Scientist: A lone lysine sits among the acidic residues and leucines of this site on bacterial arsenate reductase, our target. The binder is a nanobody, numbered sequentially rather than by an antibody scheme.

Target sequence: MSNVTIYHNPGCGTSRNTLALIRNAGIDPTIIEYLQTPPSREVLSGLIKHAGLSVRQALREKETLYKELELGKATLTDDQLLDAMEEHPILINRPFVVTPLGVALCRPSELVLDILPEPQQGPFSKEDGEAVIDEQGRRLG

Starting nanobody: QLQLVESGGGLVQAGGSMRLSCAASRNVAYFIMGWHRQAPGKQRELVAKIHKGITDYADSVKGRFTISRDNTKNTVYLQMNSLKVEDTAVYYCAAYNRILREYYWGQGTQVTVSS

Computed backbone of the complex, before any changes:
């Protein structure tokens, strides 16, 4: 039994492709829809730290709310940025994936391959047709 | 660059009513919105605030004043009933960004209650 968790947004193509890559390894992951069931501050901080990111790197800058709350100010502390993500989970970038091998923010989706505990079971293409895994199970990129 | 513009102030008789409006130049749904007032020779004081439908009022205005907001118009209102001479002040709209811990202020609108 593989212990894989994805912090998933089903409206996000990168998140969907990441989930599909997990499933193409024969894994049935725990899916947390973090917009509905947001991680605690402690869990979120742990995800960011174990993924090797700064707190600012975990923010989704493309969100309108990022600009509305003026989160681009360089003087903001990590605690202020975590406050924003805790209050507004849409600001959390996605998808975070946790496995026995590590934690990653899988942008692009194929970064998940570095932490999956099982090999891909067949060829894989993203929803837009981009090939990621060939007929021999080899990573193309 | 959030701009706040108050309107609706003026002269009113004691016992009367007045409605103040505060138009925001952009989306303020995520801010704590409020009204403050400053009477001559006094410090600015909070009158009312609203955040996600939860309201809070100064004791001196409870039961007489009502704060509300219309997010589709980016507008906050203060309905003032049973006005007293002591309510005479410049009334300021305020938006508070909890993340930045910063206030944005309007220019103020004069409310004068005559006996």
């Amino acid at each position: 039994m593989s212990n894989v968790t994805i912090y998933h947004n089903p409206g996000c193509g990168t998140s969907r492709n990441t989930l599909a890559l997990i499933r193409n390894a024969g894994i049935d992951p725990t899916i947390i829809e973090y917009l509905q069931t947001p991680p605690s501050r402690e869990v979120l901080s742990g995800l960011i730290k174990h993924a090797g990111l700064s707190v600012r790197q975990a923010l989704r800058e493309k969100e309108t709310l990022y600009k509305e709350l003026e989160l681009g100010k360089a003087t903001l502390t990590d605690d202020q940025l975590l406050d924003a993500m805790e209050e507004h989970p849409i600001l959390i970038n996605r998808p975070f994936v946790v496995t026995p091998l590590g934690v990653a923010l899988c942008r692009p989706s194929e970064l998940v391959l570095d932490i999956l505990p099982e090999p891909q079971q067949g060829p894989f293409s993203k929803e837009d047709g981009e090939a990621v895994i060939d007929e021999q199970g080899r990573r193309l990129g | 660059q959030l701009q706040l513009v108050e309107s609706g102030g003026g002269l009113v008789q004691a016992g009367g009513s007045m409605r103040l409006s505060c138009a925001a130049s952009r989306n303020v749904a995520y801010f704590i919105m409020g009204w403050h007032r400053q009477a001559p020779g006094k410090q600015r004081e909070l009158v009312a605030k609203i955040h996600k439908g939860i309201t809070d009022y100064a004791d001196s205005v409870k039961g007489r004043f009502t704060i509300s907001r219309d997010n589709t118009k980016n507008t906050v209102y203060l309905q003032m009933n049973s006005l007293k001479v002591e309510d005479t002040a410049v009334y300021y709209c305020a938006a508070y960004n909890r993340i930045l811990r910063e206030y944005y202020w309007g220019q103020g609108t004069q409310v004068t209650v005559s006996s």

How do they meet?

Colleague: All structures and binding effects here are computed predictions, untested by experiment. That lysine is the target's K73, and every target residue we discuss lies between L65 and H88. The nanobody's CDR1 loop sits by E68 and E70, CDR2 reaches E87, and CDR3 spans the target loop carrying K73 and the helix carrying Q80 and A84.

Scientist: What happens in the first round, with R26K+K52R on the nanobody?

Colleague: It ranks lower, so the starting design remains the baseline. R26 in CDR1 forms a salt bridge with target E70 and hydrogen-bonds to the E68 backbone, while K52 in CDR2 pairs with E87. Both swaps preserve charge, so side-chain shape may matter, but the variant cannot be placed reliably.

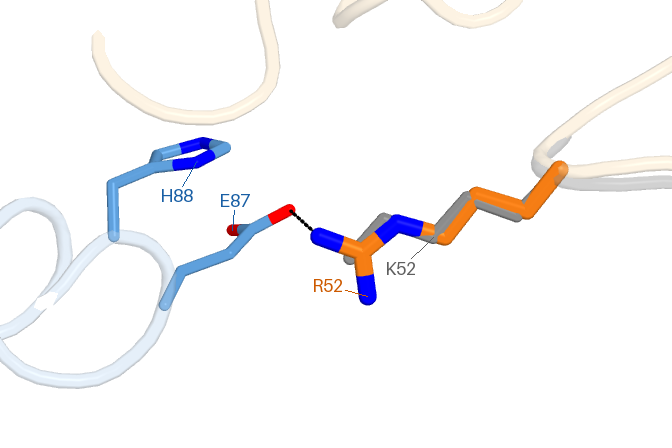
K52R is shown near target E87 and H88, with the old side chain gray, the new one orange and target residues blue. These views use one predicted model apiece and draw its polar contacts as dashes; the discussion ignores those that don't recur across predictions.

Scientist: And R26Y+N97R?

Colleague: That also ranks lower. Tyrosine removes the charge facing target E70, and arginine replaces a compact CDR3 residue that hydrogen-bonds to the L69 backbone. Either could hurt, and the new contacts are uncertain.

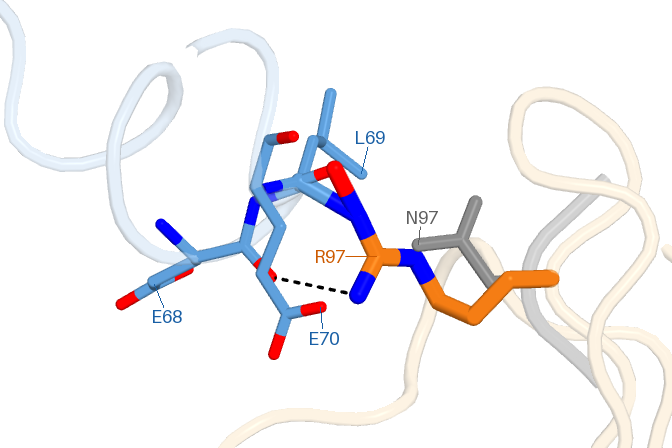
N97R is shown with target E68, L69 and E70.

Scientist: How does I32T+H51R fare?

Colleague: It ranks about level and is not kept. I32 in CDR1 has no consistent target contact, and H51 in CDR2 only grazes E87. There may be little to lose, though where the replacements sit is unresolved.

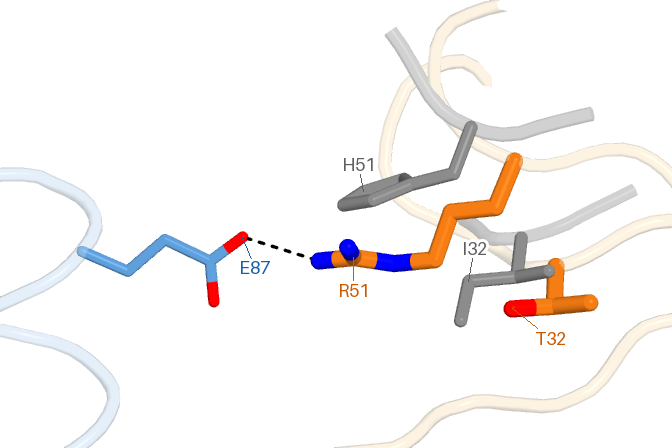
H51R+I32T is shown with target E87.

Scientist: What about I99F, in CDR3?

Colleague: It ranks higher and becomes the baseline. Isoleucine rests against target L71, Q80, D83 and A84. Phenylalanine keeps D83, A84 and the backbone hydrogen bond to Q80, trading its other packing for L69, E87 and H88. The broader ring probably fills the space between these helical residues better. An unfavorable approach of binder E102 to target E70 also disappears in this model.

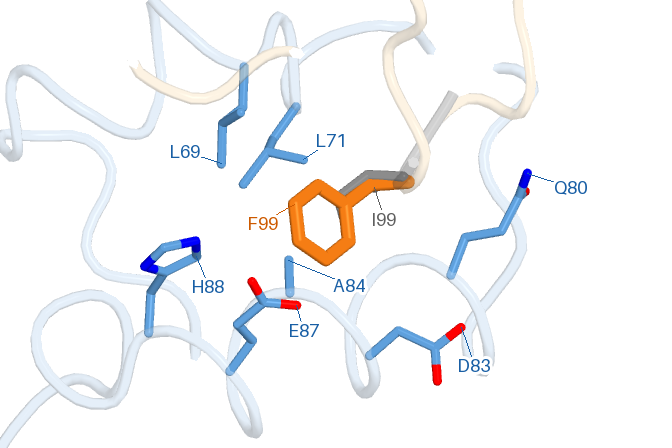
I99F is shown with target L69, L71, Q80, D83, A84, E87 and H88.

Scientist: Where does F31Y+F99I+L100P land?

Colleague: Far lower, with no dependable placement. F31 in CDR1 only brushes target E68, but the other swaps remove the new ring and a leucine lying against E70, K73 and L76. Proline also restricts the backbone and could distort CDR3. This round cannot separate those effects.

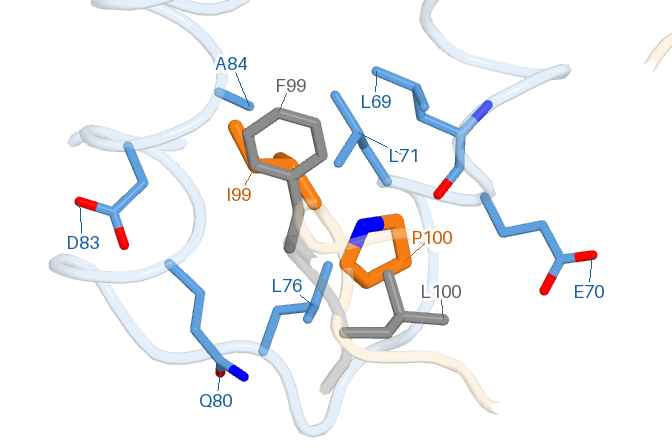
F99I+L100P is overlaid on the baseline pose beside target L69, E70, L71, L76, Q80, D83 and A84.

Scientist: And L100E alone?

Colleague: The design ranks far lower. Its pose is uncertain, but glutamate brings negative charge to a position that faces target E70 and L76. Repulsion and the loss of a nonpolar contact are plausible causes.

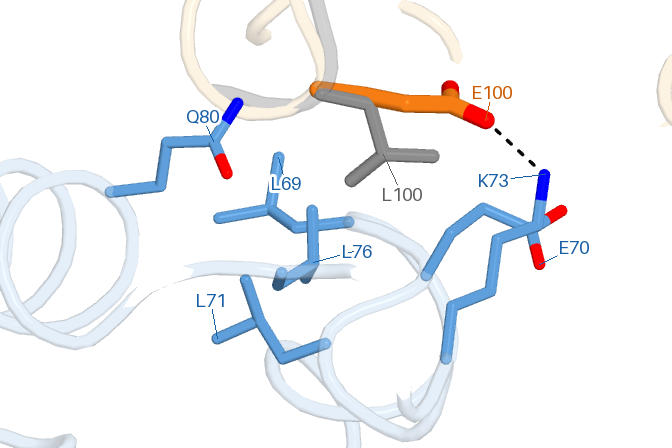
L100E is shown with target L69, E70, L71, K73, L76 and Q80.

Scientist: What comes of H51Y+L100V?

Colleague: This pair ranks higher, and both swaps carry forward. Tyrosine hydrogen-bonds to target E87, which histidine hardly reaches. Valine, though smaller than leucine, still meets E70, K73 and L76, and binder Y104 now leans against E70. The added hydrogen bond may help, but neither swap is tested alone.

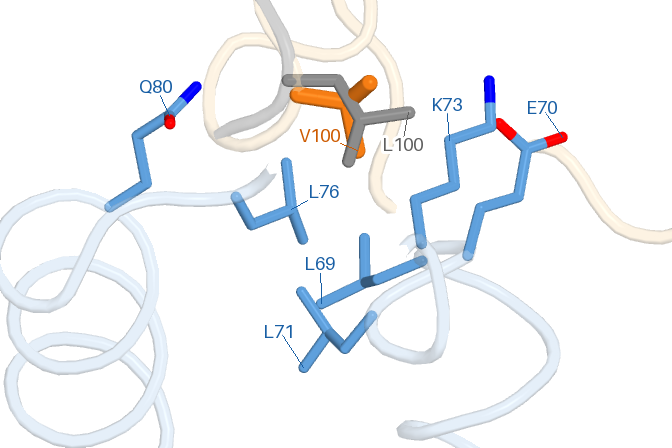
L100V is shown with target L69, E70, L71, K73, L76 and Q80.

Scientist: How about F99I+V100P+E102K, all in CDR3?

Colleague: It ranks far lower. In this baseline, E102 is again close to target E70, but it also forms a salt bridge with K73. Lysine would reverse both relationships. The ring is gone and proline is back too, and without a trustworthy pose the cause stays open.

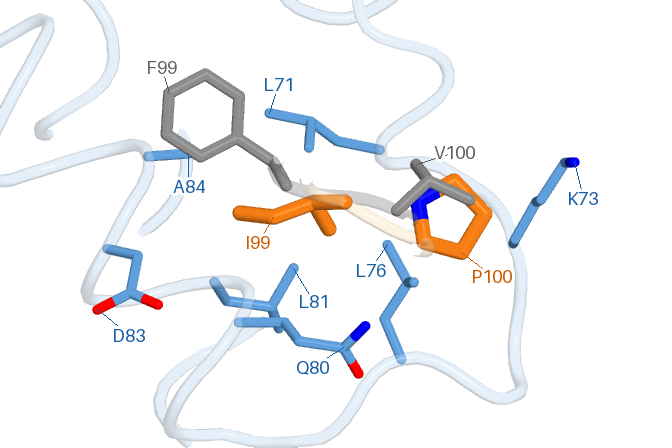
F99I+V100P is overlaid on the baseline pose beside target L71, K73, L76, Q80, L81, D83 and A84.

Scientist: What does F99I+V100K do?

Colleague: It drops the design far lower. Isoleucine gives up the ring's contacts with target E87 and H88. Lysine retains valine's neighbors and gains a salt bridge to E70, but comes close to K73. With opposite charges adjacent on the target, either charge at binder position 100 may meet repulsion.

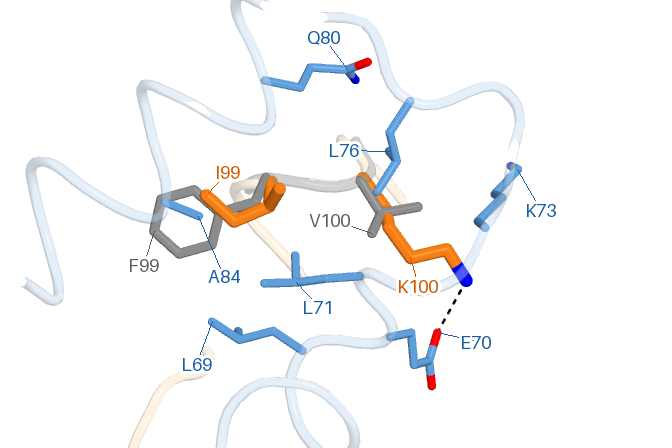
F99I+V100K is shown with target L69, E70, L71, K73, L76, Q80 and A84.

Scientist: And F31Y by itself?

Colleague: The ranking is essentially unchanged, so the baseline stays. Tyrosine turns a glancing contact with target E68 into a hydrogen bond to its backbone. That bond may only repay the cost of taking the hydroxyl out of water.

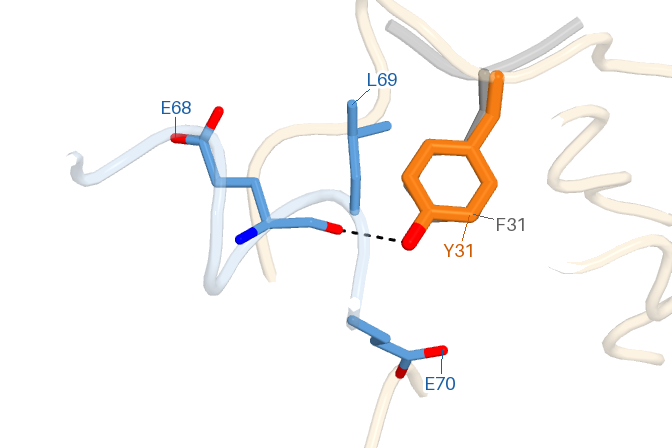
F31Y is shown with target E68, L69 and E70.

Scientist: What about R98Y+Y104R, in CDR3?

Colleague: That ranks far lower. Position 98 exchanges a salt bridge with target E87 for a hydrogen bond. Position 104 exchanges its hydrogen bond and packing with E70 for a salt bridge, while approaching the positive K73. Binder Y30 gains contact with L69, but the lost ring at 104 or the new repulsion may count for more.

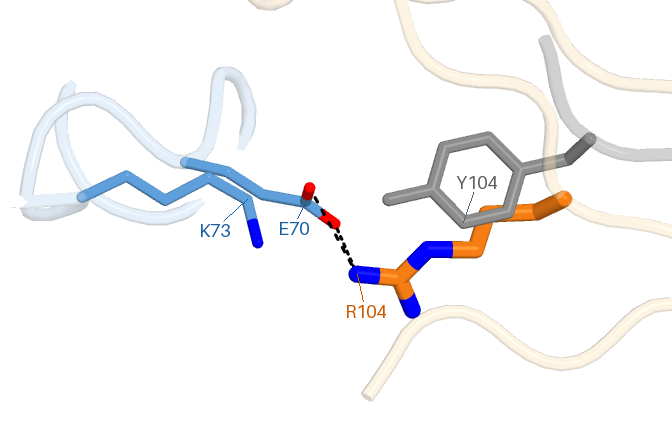
Y104R is shown with target E70 and K73.

Scientist: How does the round with F31Y+I32D+I54R turn out?

Colleague: It ranks higher, and all three swaps join the baseline. Y31 again bonds to the target's E68 backbone, while binder R98 loses its salt bridge to E87. Neither position 32 nor position 54, in CDR2, touches the target consistently before or after. Since F31Y alone makes little difference, the contacts do not explain the gain.

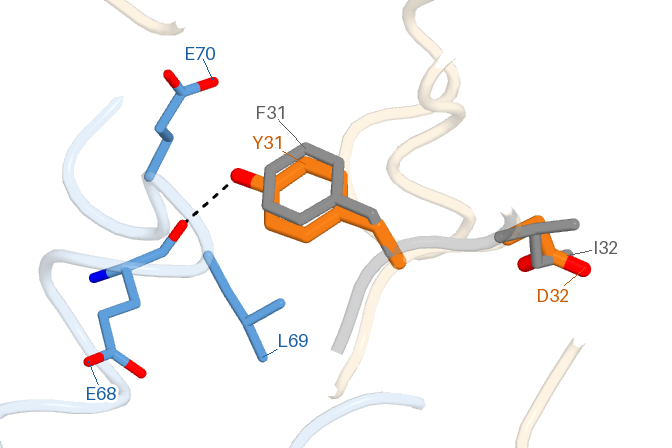
F31Y+I32D is shown with target E68, L69 and E70.

Scientist: And Y30D+R98H?

Colleague: It comes out far lower. Y30 in CDR1 lies against target L65 and H88, whereas aspartate loses that packing and sits near the negative E68, a likely penalty. Histidine hydrogen-bonds to E87, which R98 now only skims, but the salt bridges from binder K52 to E87 and binder R101 to D83 vanish.

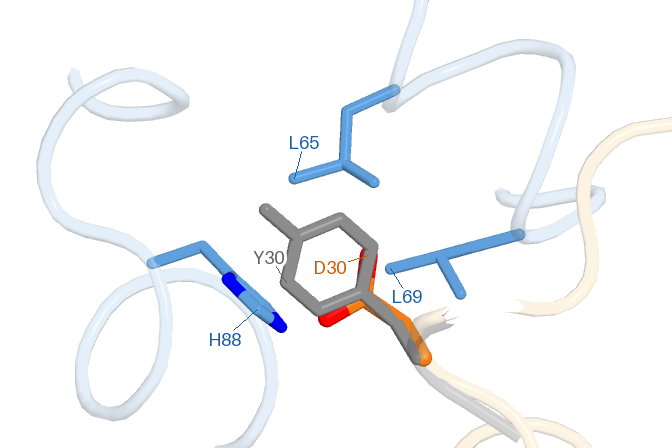
Y30D is shown with target L65, L69 and H88.

Scientist: Where does R26N+N97Y+R101V rank?

Colleague: Far lower. It removes the arginines paired with target E70 and D83, and R101 in CDR3 also rests on Q80. A bulky ring meanwhile replaces the asparagine bonded to L69. Poorer charge matching is plausible, but the pose is too uncertain to say.

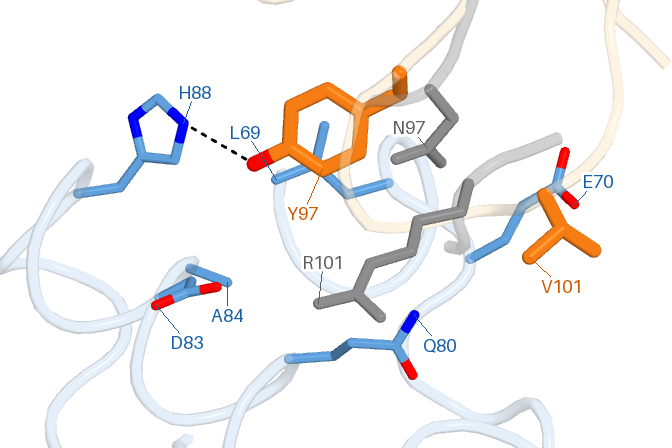
N97Y+R101V is shown with target L69, E70, Q80, D83, A84 and H88.

Scientist: What about just N97I?

Colleague: That single swap ranks far lower. Isoleucine touches target L69 and E70, but its side chain cannot make asparagine's hydrogen bond to the L69 backbone. Binder R101 also loses its bridge to D83, suggesting that N97 helps position the rest of CDR3.

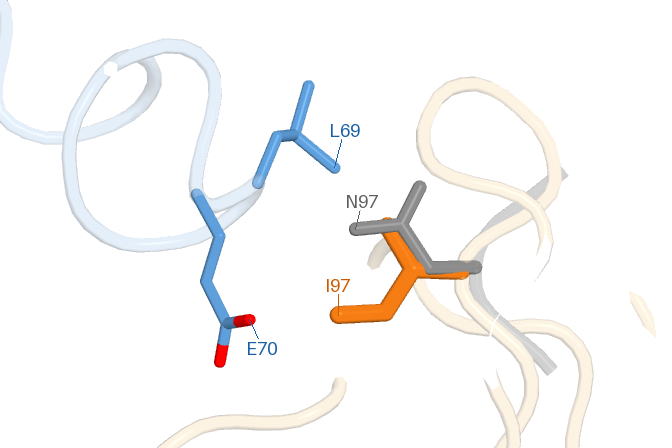
N97I is shown with target L69 and E70.

Scientist: How does F99I+V100K fare on the current baseline?

Colleague: It ranks lower. Isoleucine loses the ring's contacts with target L69, E87 and H88, and lysine again pairs with E70 while crowding the charge of K73. Binder E102 no longer sits close to E70, but that relief seems insufficient.

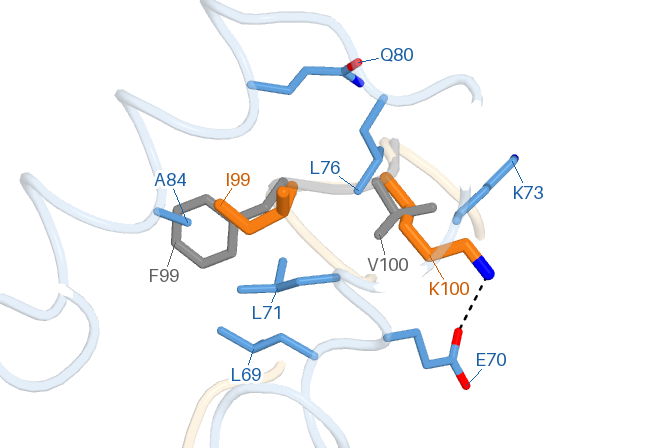
F99I+V100K is shown with target L69, E70, L71, K73, L76, Q80 and A84.

Scientist: And Y31K+Y51R+E102I?

Colleague: The trio ranks far lower. K31 keeps the bond to the target's E68 backbone and pairs with E70, but binder R26 loses its hold on both. R51 abandons E87, and I102 touches K73 without a salt bridge. Binder R98 regains its bridge to E87 and Y30 reaches L69, while R101 loses its bridge to D83. The extra positive charge seems mostly to reshuffle pairings.

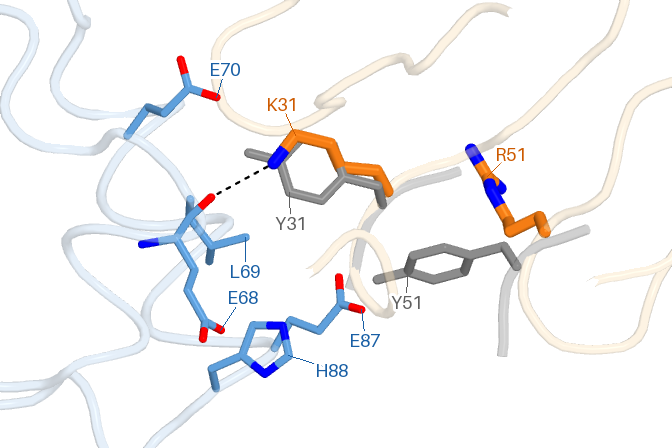
Y31K+Y51R is shown with target E68, L69, E70, E87 and H88.

Scientist: What happens with Y30S+Y51A+Y104F?

Colleague: It ranks lower. Serine only brushes the target's L65, L69 and H88, alanine cannot reach E87, and phenylalanine lacks the hydroxyl for bonding to E70. Binder N27 also loses its hydrogen bond to E68, although R98 pairs with E87 again. The tyrosines appear useful collectively, but their individual shares are unknown.

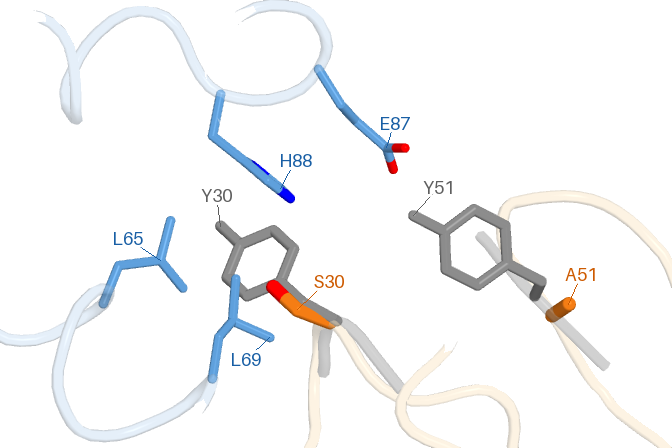
Y30S+Y51A is shown with target L65, L69, E87 and H88.

Scientist: Which design is best overall?

Colleague: The one carrying F31Y+I32D+H51Y+I54R+I99F+L100V. It ranks far higher than the start, with moderate confidence in its predicted interface.

Final sequence: QLQLVESGGGLVQAGGSMRLSCAASRNVAYYDMGWHRQAPGKQRELVAKIYKGRTDYADSVKGRFTISRDNTKNTVYLQMNSLKVEDTAVYYCAAYNRFVREYYWGQGTQVTVSS

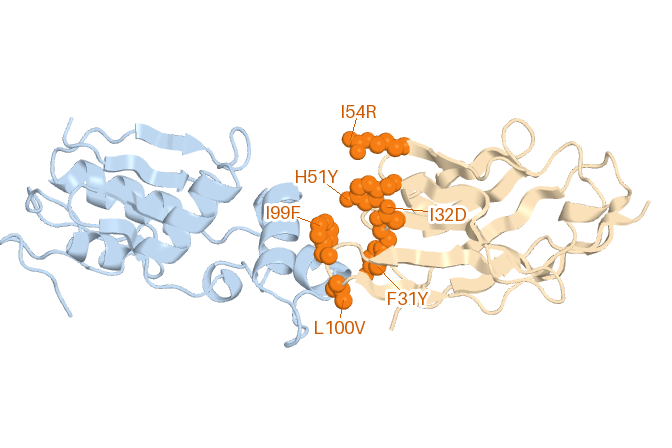
The final complex is shown with the target pale blue, the binder pale orange and side chains that differ from the start as orange spheres.

Scientist: So what does this target want from a binder?

Colleague: The predictions favor a nonpolar center in CDR3, with phenylalanine at 99 against target L69, A84 and H88, and an aliphatic residue such as valine at 100 beside L76. They also favor asparagine at 97, bonded to the L69 backbone. Single swaps support the choices at 97 and 99.

Around that center, the preferred design rests binder Y30 on target L65 and H88, and uses Y51 and Y104 to hydrogen-bond to E87 and E70. Binder R26, K52, R101 and E102 pair with target E70, E87, D83 and K73, respectively. Evidence for these comes from combined swaps, so it is less specific.

The predictions disfavor charge at 100, and variants with proline there, aspartate at 30 or arginine at 104 all rank far lower, though each carries other swaps. The site is acidic, but with K73 beside E70, a new salt bridge does not guarantee better predicted binding.